The target was a MurR/RpiR family transcriptional regulator from an unclassified Carnobacterium.

Target sequence: MDLEALINQHYRELNESDLQILSYIIQNKEKCKGMTIIALAQETLTSKSTISRIVKKIVFSGYSEFKYSLKNAT

Starting antibody Fv: VH: DVQLQESGPSLVKPSQTLSLTCSVTGDSSKYILISWIRKFPGNRLEYMGFVFAYYPPRYNPSLKSRISITRDTSKNQYYLDLNSVTTEDTATYYCANLMNGYWGQGTLVTVSA VL: DIVLTQSPATLSVTPGNSVSLSCRASQSIDEDLHWYQQKSHESPRLLIKYASIRLSGIPSRFSGSGSGTDFTLSINSVETEDFGMYFCQQSFELPKTFGGGTKLEIK

Backbone model:
């Protein structure tokens, strides 16, 4: 999974808050591979519902699928 | 520490283009997101738009074809152009990273004949 | 656009008393509501993110609550430094919008 490519493909659907959270994940990819949705929400000072909406905007069914895809990226 | 500062003219004549610069110092990642917000007399705040990384800027539809937000990554500067201004564009203009709570000090621009 | 309606427009309070400021959204915005303070001649100061997350350095007398359409900023035991304008702002969809503000002033 190439997160920068996903942002590019779905840019029009992402608001500025979504982009700030996704940029944190890009810059902290290894750290985020081990995070629960609660931990990520705490780290980014956001909510679980915000994170859930973001991952659905980039066409994952939920955070678990997104995290699995993030773990298998090189 | 990220610091933002607006600069530009304080007086612009109607029908001209208002042009402002936001200078960013401290921490400048290629993923920094800069928004422009203005505050009208009477304390009404309006979100104008943002630019993020290498992506096209996004604008408030109310400003549509009048607004342009650009960046110069080598100078770490962000620019606001607002075309065809009227006295109703008189406001204090801010650049900000909204979700991190970083705001410039603001610059008052008066549009007057 | 999502309209945020703040009430009351002006709130007069004696220091030491507690107050609540209301922000209502024209549609559900989940928890995507943020609170700012702006004193005269200053830039807005972010107090609360996502309805209830108080930022570091914000006094514990500030708290936020709500979800959906109804949101509240509470200030327990108001201090003289708290007087000024308070704005809510939504980040649920573009364009981001602000409420009209509540002026907190000394009684």
């Amino acid at each position: 999974m190439d997160l920068e490519a996903l942002i590019n493909q779905h840019y029009r659907e992402l608001n500025e808050s979504d982009l700030q959270i996704l940029s944190y994940i890009i810059q902290n990819k290894e750290k985020c591979k081990g995070m629960t949705i609660i931990a990520l929400a705490q780290e980014t000072l956001t909510s679980k519902s915000t994170i859930s909406r973001i991952v659905k905007k980039i066409v994952f069914s939920g955070y678990s699928e997104f995290k699995y895809s993030l773990k298998n990226a090189t | 520490d990220v610091q933002l500062q607006e600069s530009g003219p304080s007086l612009v004549k109607p029908s001209q283009t208002l042009s402002l610069t936001c200078s960013v110092t401290g921490d400048s990642s290629k993923y920094i997101l800069i928004s422009w917000i203005r505050k009208f007399p009477g304390n009404r705040l309006e979100y104008m738009g943002f630019v993020f990384a290498y992506y096209p800027p996004r604008y408030n539809p109310s400003l549509k074809s009048r607004i342009s937000i650009t960046r110069d990554t080598s100078k770490n500067q962000y620019y606001l152009d607002l075309n065809s201004v009227t006295t109703e564009d008189t406001a204090t203009y801010y650049c900000a990273n909204l979700m991190n709570g970083y705001w410039g000090q603001g610059t008052l621009v008066t549009v007057s004949a | 656009d999502i309209v945020l309606t703040q009430s009351p427009a002006t709130l007069s309070v004696t220091p030491g008393n507690s107050v609540s400021l209301s922000c209502r959204a024209s549609q559900s915005i989940d928890e995507d509501l943020h609170w700012y303070q702006q004193k005269s001649h200053e830039s807005p100061r972010l107090l609360i993110k996502y309805a209830s997350i108080r930022l570091s350095g914000i006094p514990s007398r500030f708290s936020g609550s709500g979800s959906g359409t109804d949101f509240t900023l509470s200030i327990n035991s108001v201090e003289t430094e708290d007087f000024g304008m308070y704005f809510c702002q939504q980040s649920f969809e573009l364009p981001k919008t602000f409420g009209g503000g509540t002026k907190l002033e000394i009684k």

Every structure and outcome here was predicted by computation, and none was measured in an assay.

Due to heavy-chain (HC) F52Q and P56M with light-chain (LC) D30R and Y50N, the predicted interaction was severely undermined. (Each chain is numbered sequentially, and residues without HC or LC are the target's.) The variant could not be placed reliably, so its contacts were unknown. LC Asp30 had formed a salt bridge with Arg53, which an arginine would plausibly repel.

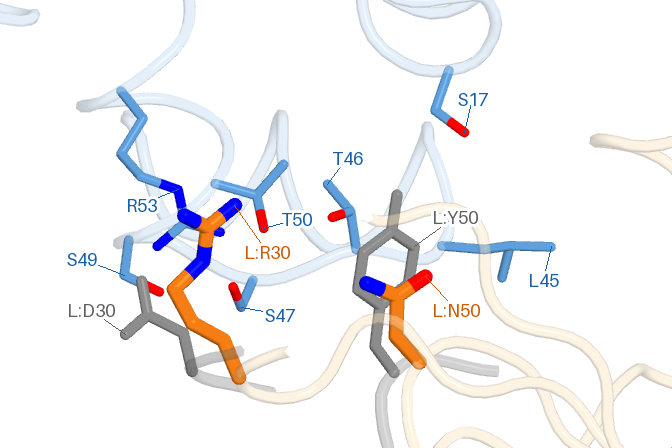
LC Y50N and D30R are shown near Leu45, Thr46, Thr50 and Arg53, with old side chains gray, new ones orange and target residues blue. Only one of the repeated predictions is pictured each time, with dashes for its possible hydrogen bonds; the text goes by what most predictions agree on, which may be fewer bonds.

The modelled interaction made by the variant with HC F52Y, HC L98M and LC Y50N lost strength against the starting design. HC Tyr52 added a hydrogen bond to Ser23, and HC position 98 still only grazed Glu16. In CDR-L2, LC Tyr50 had rested against Leu45, Thr46 and Thr50, whereas asparagine reached only Thr46. Its hydrogen bond there probably could not replace the broad ring.

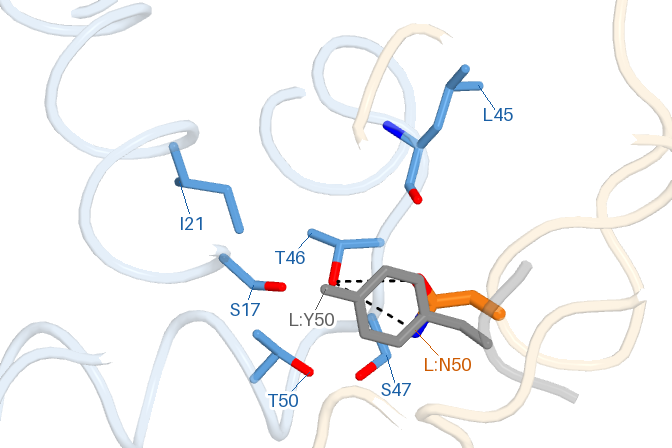
LC Y50N is shown beside Leu45, Thr46 and Thr50.

Honestly, HC L33D with LC D32E looked like a big step backward in predicted binding. HC Leu33 had lain against Glu16, and aspartate, despite bonding to Gln20, put one negative charge beside another. Meanwhile, lengthening LC Asp32 cost its Arg53 salt bridge and Thr50 hydrogen bond, suggesting that reach mattered as well as charge.

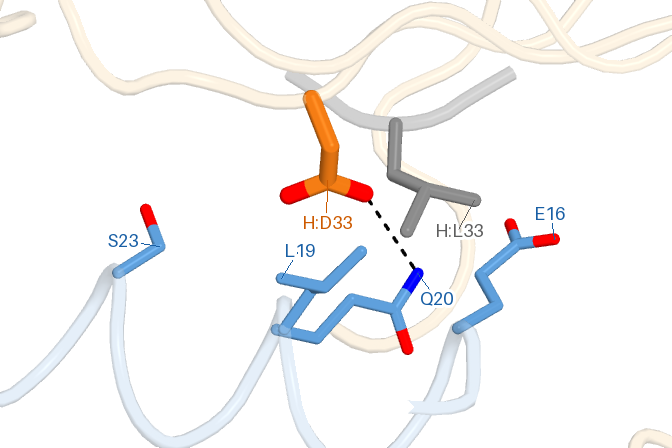
HC L33D appears with Glu16, Leu19 and Gln20.

Think of HC R58S with LC D32S, Y50L and K96T as a steep downgrade to predicted binding. No dependable complex emerged. HC Arg58 had hydrogen-bonded to the backbone of Tyr11, Arg12 and Leu14, while LC Asp32 and LC Lys96 had paired with Arg53 and Glu16, respectively. Short, neutral side chains presumably could not do those jobs.

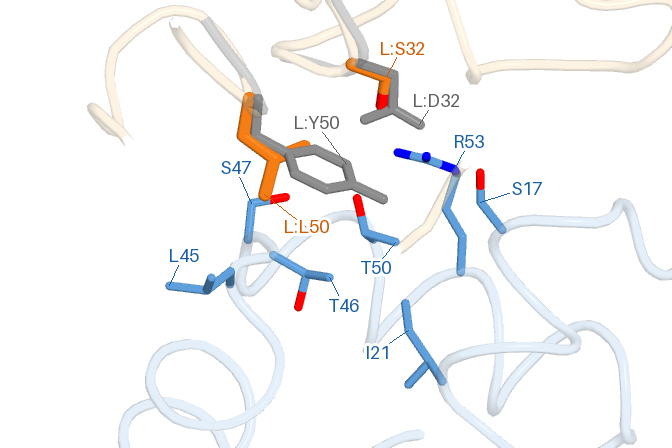
LC Y50L and D32S are overlaid on the earlier design's pose near Leu45, Thr50 and Arg53.

Due to HC Y31F, Y55L and P56L, the computed interaction was weakened. Without a hydroxyl, HC Phe31 lost the hydrogen bond to Glu4. In CDR-H2, HC Leu55 no longer reached Glu4 or Ile7, and HC Leu56 kept the backbone bond to Tyr11 without proline's packing. Any of these losses might have been responsible.

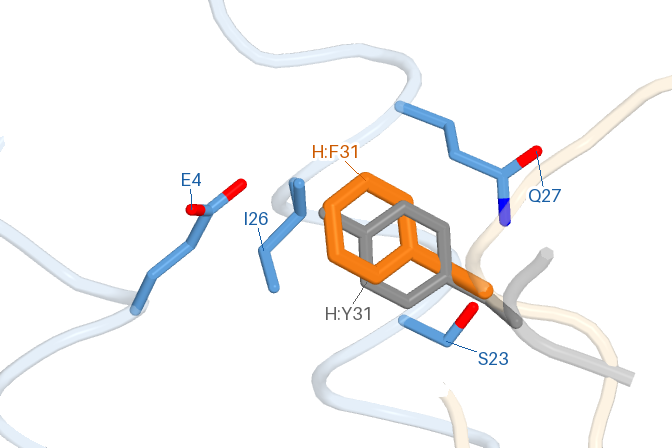
HC Y31F is shown among Glu4, Ser23, Ile26 and Gln27.

The predicted interaction made by the HC S35G and F50V variant lost much of the starting design's strength. Glycine removed the hydroxyl that HC Ser35 had offered Glu16. HC Phe50 had spanned Glu16 and Leu19, but valine touched only Glu16. Shrinking both side chains likely left this part of the target helix poorly held.

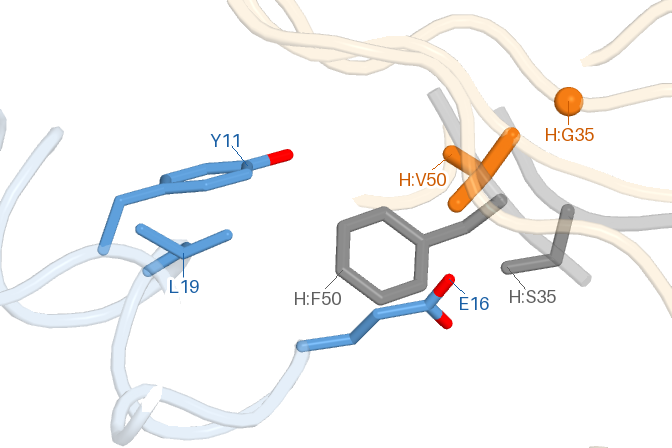
HC F50V and S35G appear beside Tyr11, Glu16 and Leu19.

Frankly, LC Y50R with I53L looked like a step backward in the modelling. The original CDR-L2 pair had fitted against Leu45 and Thr46, a surface their replacements merely brushed. The salt bridge from LC Asp30 to Arg53 also disappeared. A flexible, charged arginine may have been a poor match for this uncharged patch.

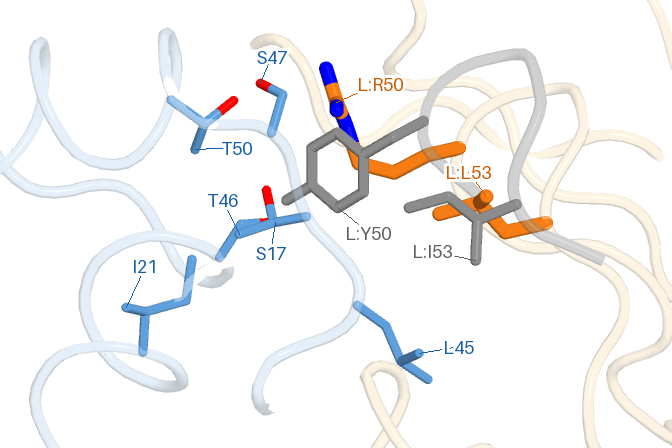
LC Y50R and I53L are shown with Leu45, Thr46, Ser47 and Thr50.

Think of HC S29Y and N97R with LC L94D as an upgrade to predicted binding, which made this the best design so far. In CDR-L3, LC Asp94 kept leucine's contact with Asn15 and added a hydrogen bond to the Glu16 backbone, despite the nearby like charge. HC Tyr29 bonded to Ser23 and leaned on Gln27, while HC Arg97 gave up asparagine's bond to Gln20. The new bonds may have outweighed the losses, but no substitution was tested alone.

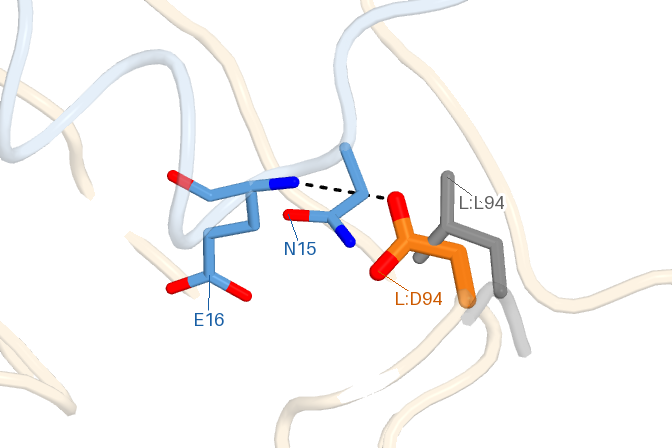
LC L94D is shown next to Asn15 and Glu16.

Due to HC F50I and LC F92H, the modelled interaction of that new design was undermined. Like valine earlier, HC Ile50 held Glu16 but lost Leu19, again suggesting that spanning them took a larger side chain. LC His92 kept the backbone bond to Asn15 but lost phenylalanine's contact with Arg53.

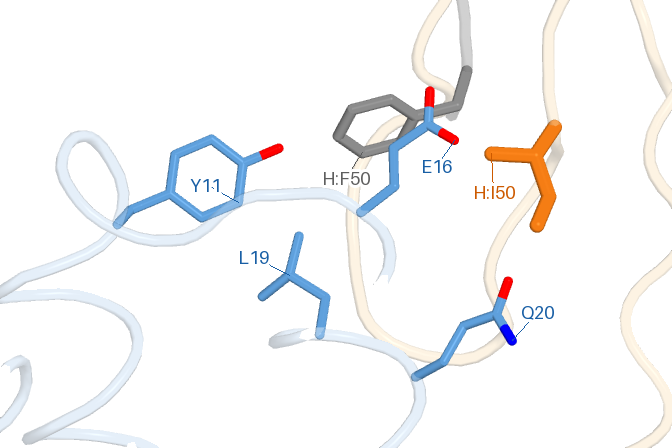
HC F50I appears with Tyr11, Glu16, Leu19 and Gln20.

The predicted interaction made by the variant with HC Y54T and M99Y plus LC K49L and Y50Q lost strength against the best design so far. In CDR-H3, HC Tyr99 reached Ile21 and Thr44, while framework residue LC Leu49 stayed against Leu45. However, HC Thr54 made no lasting contact, and LC Gln50 held only Thr46, as asparagine had. Losing the LC Tyr50 ring was again a plausible cost.

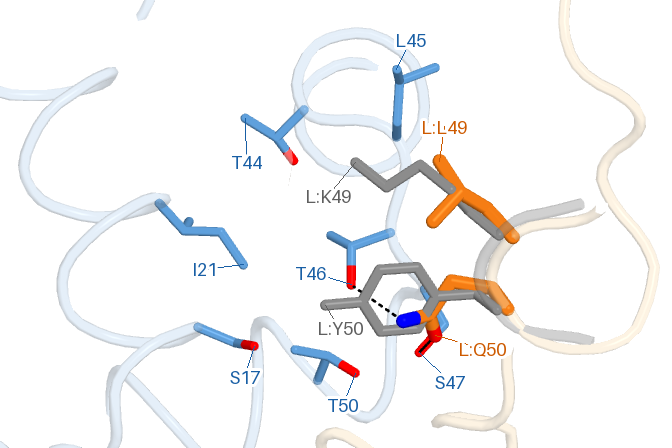
LC Y50Q and K49L are shown near Leu45, Thr46 and Thr50.

Honestly, the LC D30A, Y50F and D94G variant looked like a setback for predicted binding. LC Ala30 could not pair with Arg53, and LC Gly94 let go of Asn15 and Glu16. Even LC Phe50 touched only Thr46, hinting that tyrosine's hydroxyl helped seat the ring, although the accompanying substitutions clouded that reading.

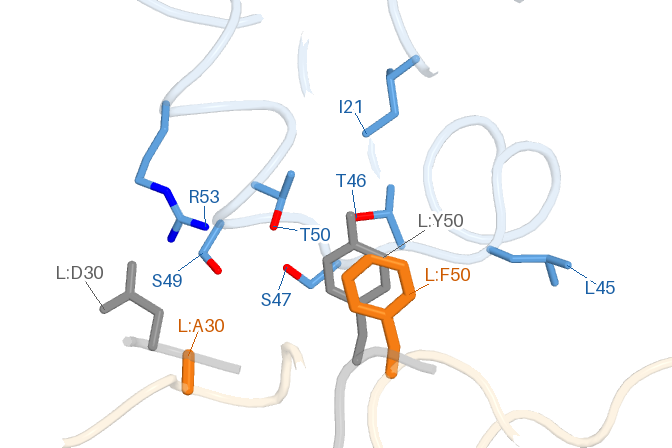
LC Y50F and D30A appear beside Thr46, Thr50 and Arg53.

Think of HC Y29S, Y55G and R97N with LC K96R as an upgrade to expected binding, and all four were carried forward. The reversions restored hydrogen bonds from HC Ser29 to Gln27 and from HC Asn97 to Gln20, leaving only LC Asp94 from the earlier gain. LC Lys96 had by then been bonding only to Ser17, whereas arginine lay against Glu16 and formed a salt bridge, a pairing suited to its broad, charged tip. HC Gly55 surrendered tyrosine's hold on Ile7, Asn8 and Tyr11, but neighbouring HC Tyr54 now met Glu4, perhaps because glycine let the loop adjust.

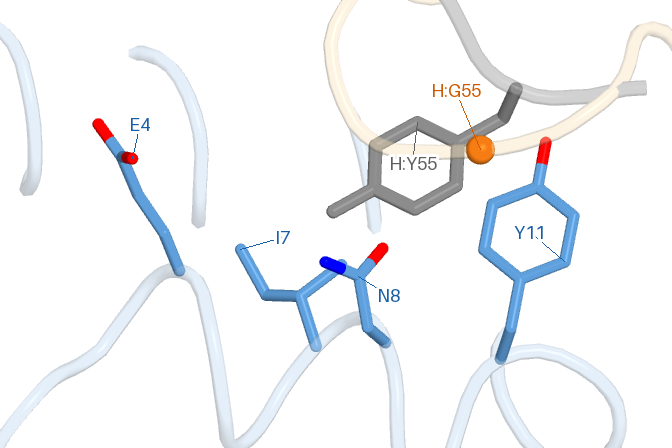
HC Y55G is shown with Glu4, Ile7, Asn8 and Tyr11.

Due to HC L33Y and F50S with LC Y50L and R96H, the predicted interaction fell far below that of the best design so far. The modelled arrangement was too uncertain to read. HC Leu33, HC Phe50 and LC Arg96 had all touched Glu16, so replacing them together probably dismantled its surroundings.

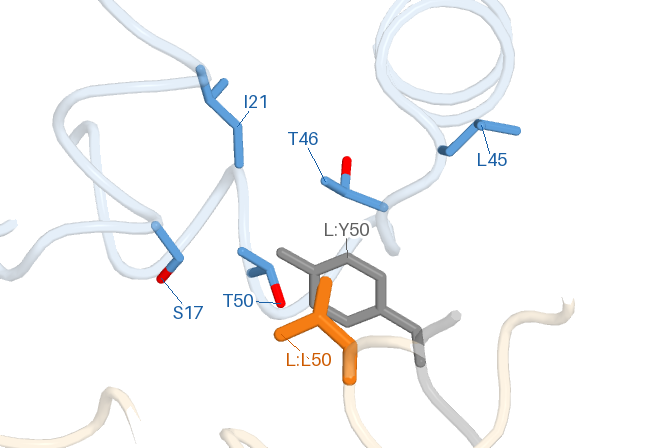
LC Y50L appears near Ser17, Leu45, Thr46 and Thr50.

The computed interaction made by the variant with HC P56Y, HC R58Q and LC R96P lost a great deal of strength. HC Tyr56 preserved proline's contacts with Tyr11, and HC Gln58 kept the bond to the backbone of Leu14 but not that of Tyr11. LC Pro96 abandoned Glu16 altogether. The missing salt bridge was a likely contributor, though HC Asn97 also lost its bond to Gln20.

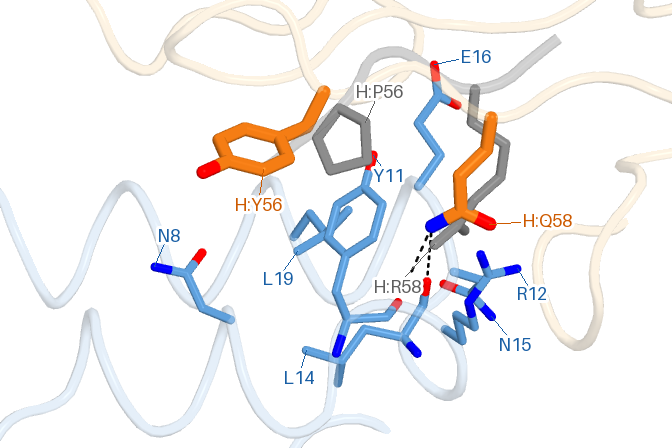
HC R58Q and P56Y are shown beside Tyr11, Arg12 and Leu14.

Frankly, HC Y31A with I32L looked like an improvement in predicted binding, and both were kept. In CDR-H1, HC Ala31 relinquished tyrosine's contacts with Ser23 and Gln27, but HC Leu32 settled against Ser23, Tyr24 and Gln27, where isoleucine had made no stable contact. HC Tyr54 also gained a hydrogen bond to Gln27. Removing the bulky ring may have let these residues fit the helix more closely.

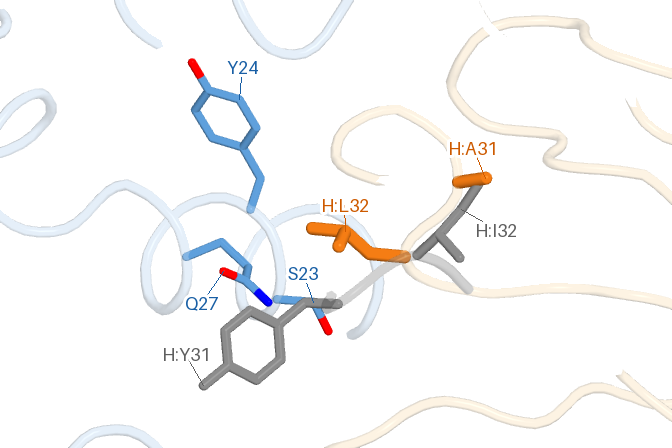
HC Y31A and I32L are shown near Ser23, Tyr24 and Gln27, with the old binder overlaid on the new pose.

That variant was the best overall, predicted to bind far better than the start. It carried HC Y31A, I32L and Y55G with LC L94D and K96R.

Final antibody Fv: VH: DVQLQESGPSLVKPSQTLSLTCSVTGDSSKALLISWIRKFPGNRLEYMGFVFAYGPPRYNPSLKSRISITRDTSKNQYYLDLNSVTTEDTATYYCANLMNGYWGQGTLVTVSA VL: DIVLTQSPATLSVTPGNSVSLSCRASQSIDEDLHWYQQKSHESPRLLIKYASIRLSGIPSRFSGSGSGTDFTLSINSVETEDFGMYFCQQSFEDPRTFGGGTKLEIK

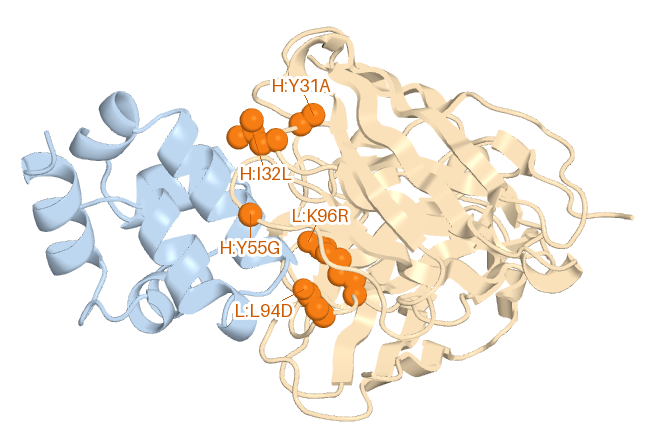
The whole final complex shows the target in pale blue, the binder in pale orange and side chains that differ from the start as orange spheres.

So what did this target want? The predictions favored surrounding Glu16 with a positive charge from LC Arg96, a hydroxyl from HC Ser35 and hydrophobic surfaces from HC Leu33 and Phe50, with LC Asp94 bonding to its backbone. Along that helix, they favored asparagine at HC 97 for Gln20, and leucine at HC 32 beside a small residue at HC 31. Around Tyr11, they retained HC Pro56 and Arg58 while accepting glycine at HC 55. Elsewhere, they favored aspartates at LC 30 and 32 facing Arg53, and tyrosine at LC 50 against Thr46 and Thr50.

Because substitutions always came in groups, each preference remained an inference. With that caution, the predictions argued against an acid at HC 33, a smaller side chain at HC 50, removing the charged partners of Glu16 or Arg53, and every replacement tried for LC Tyr50.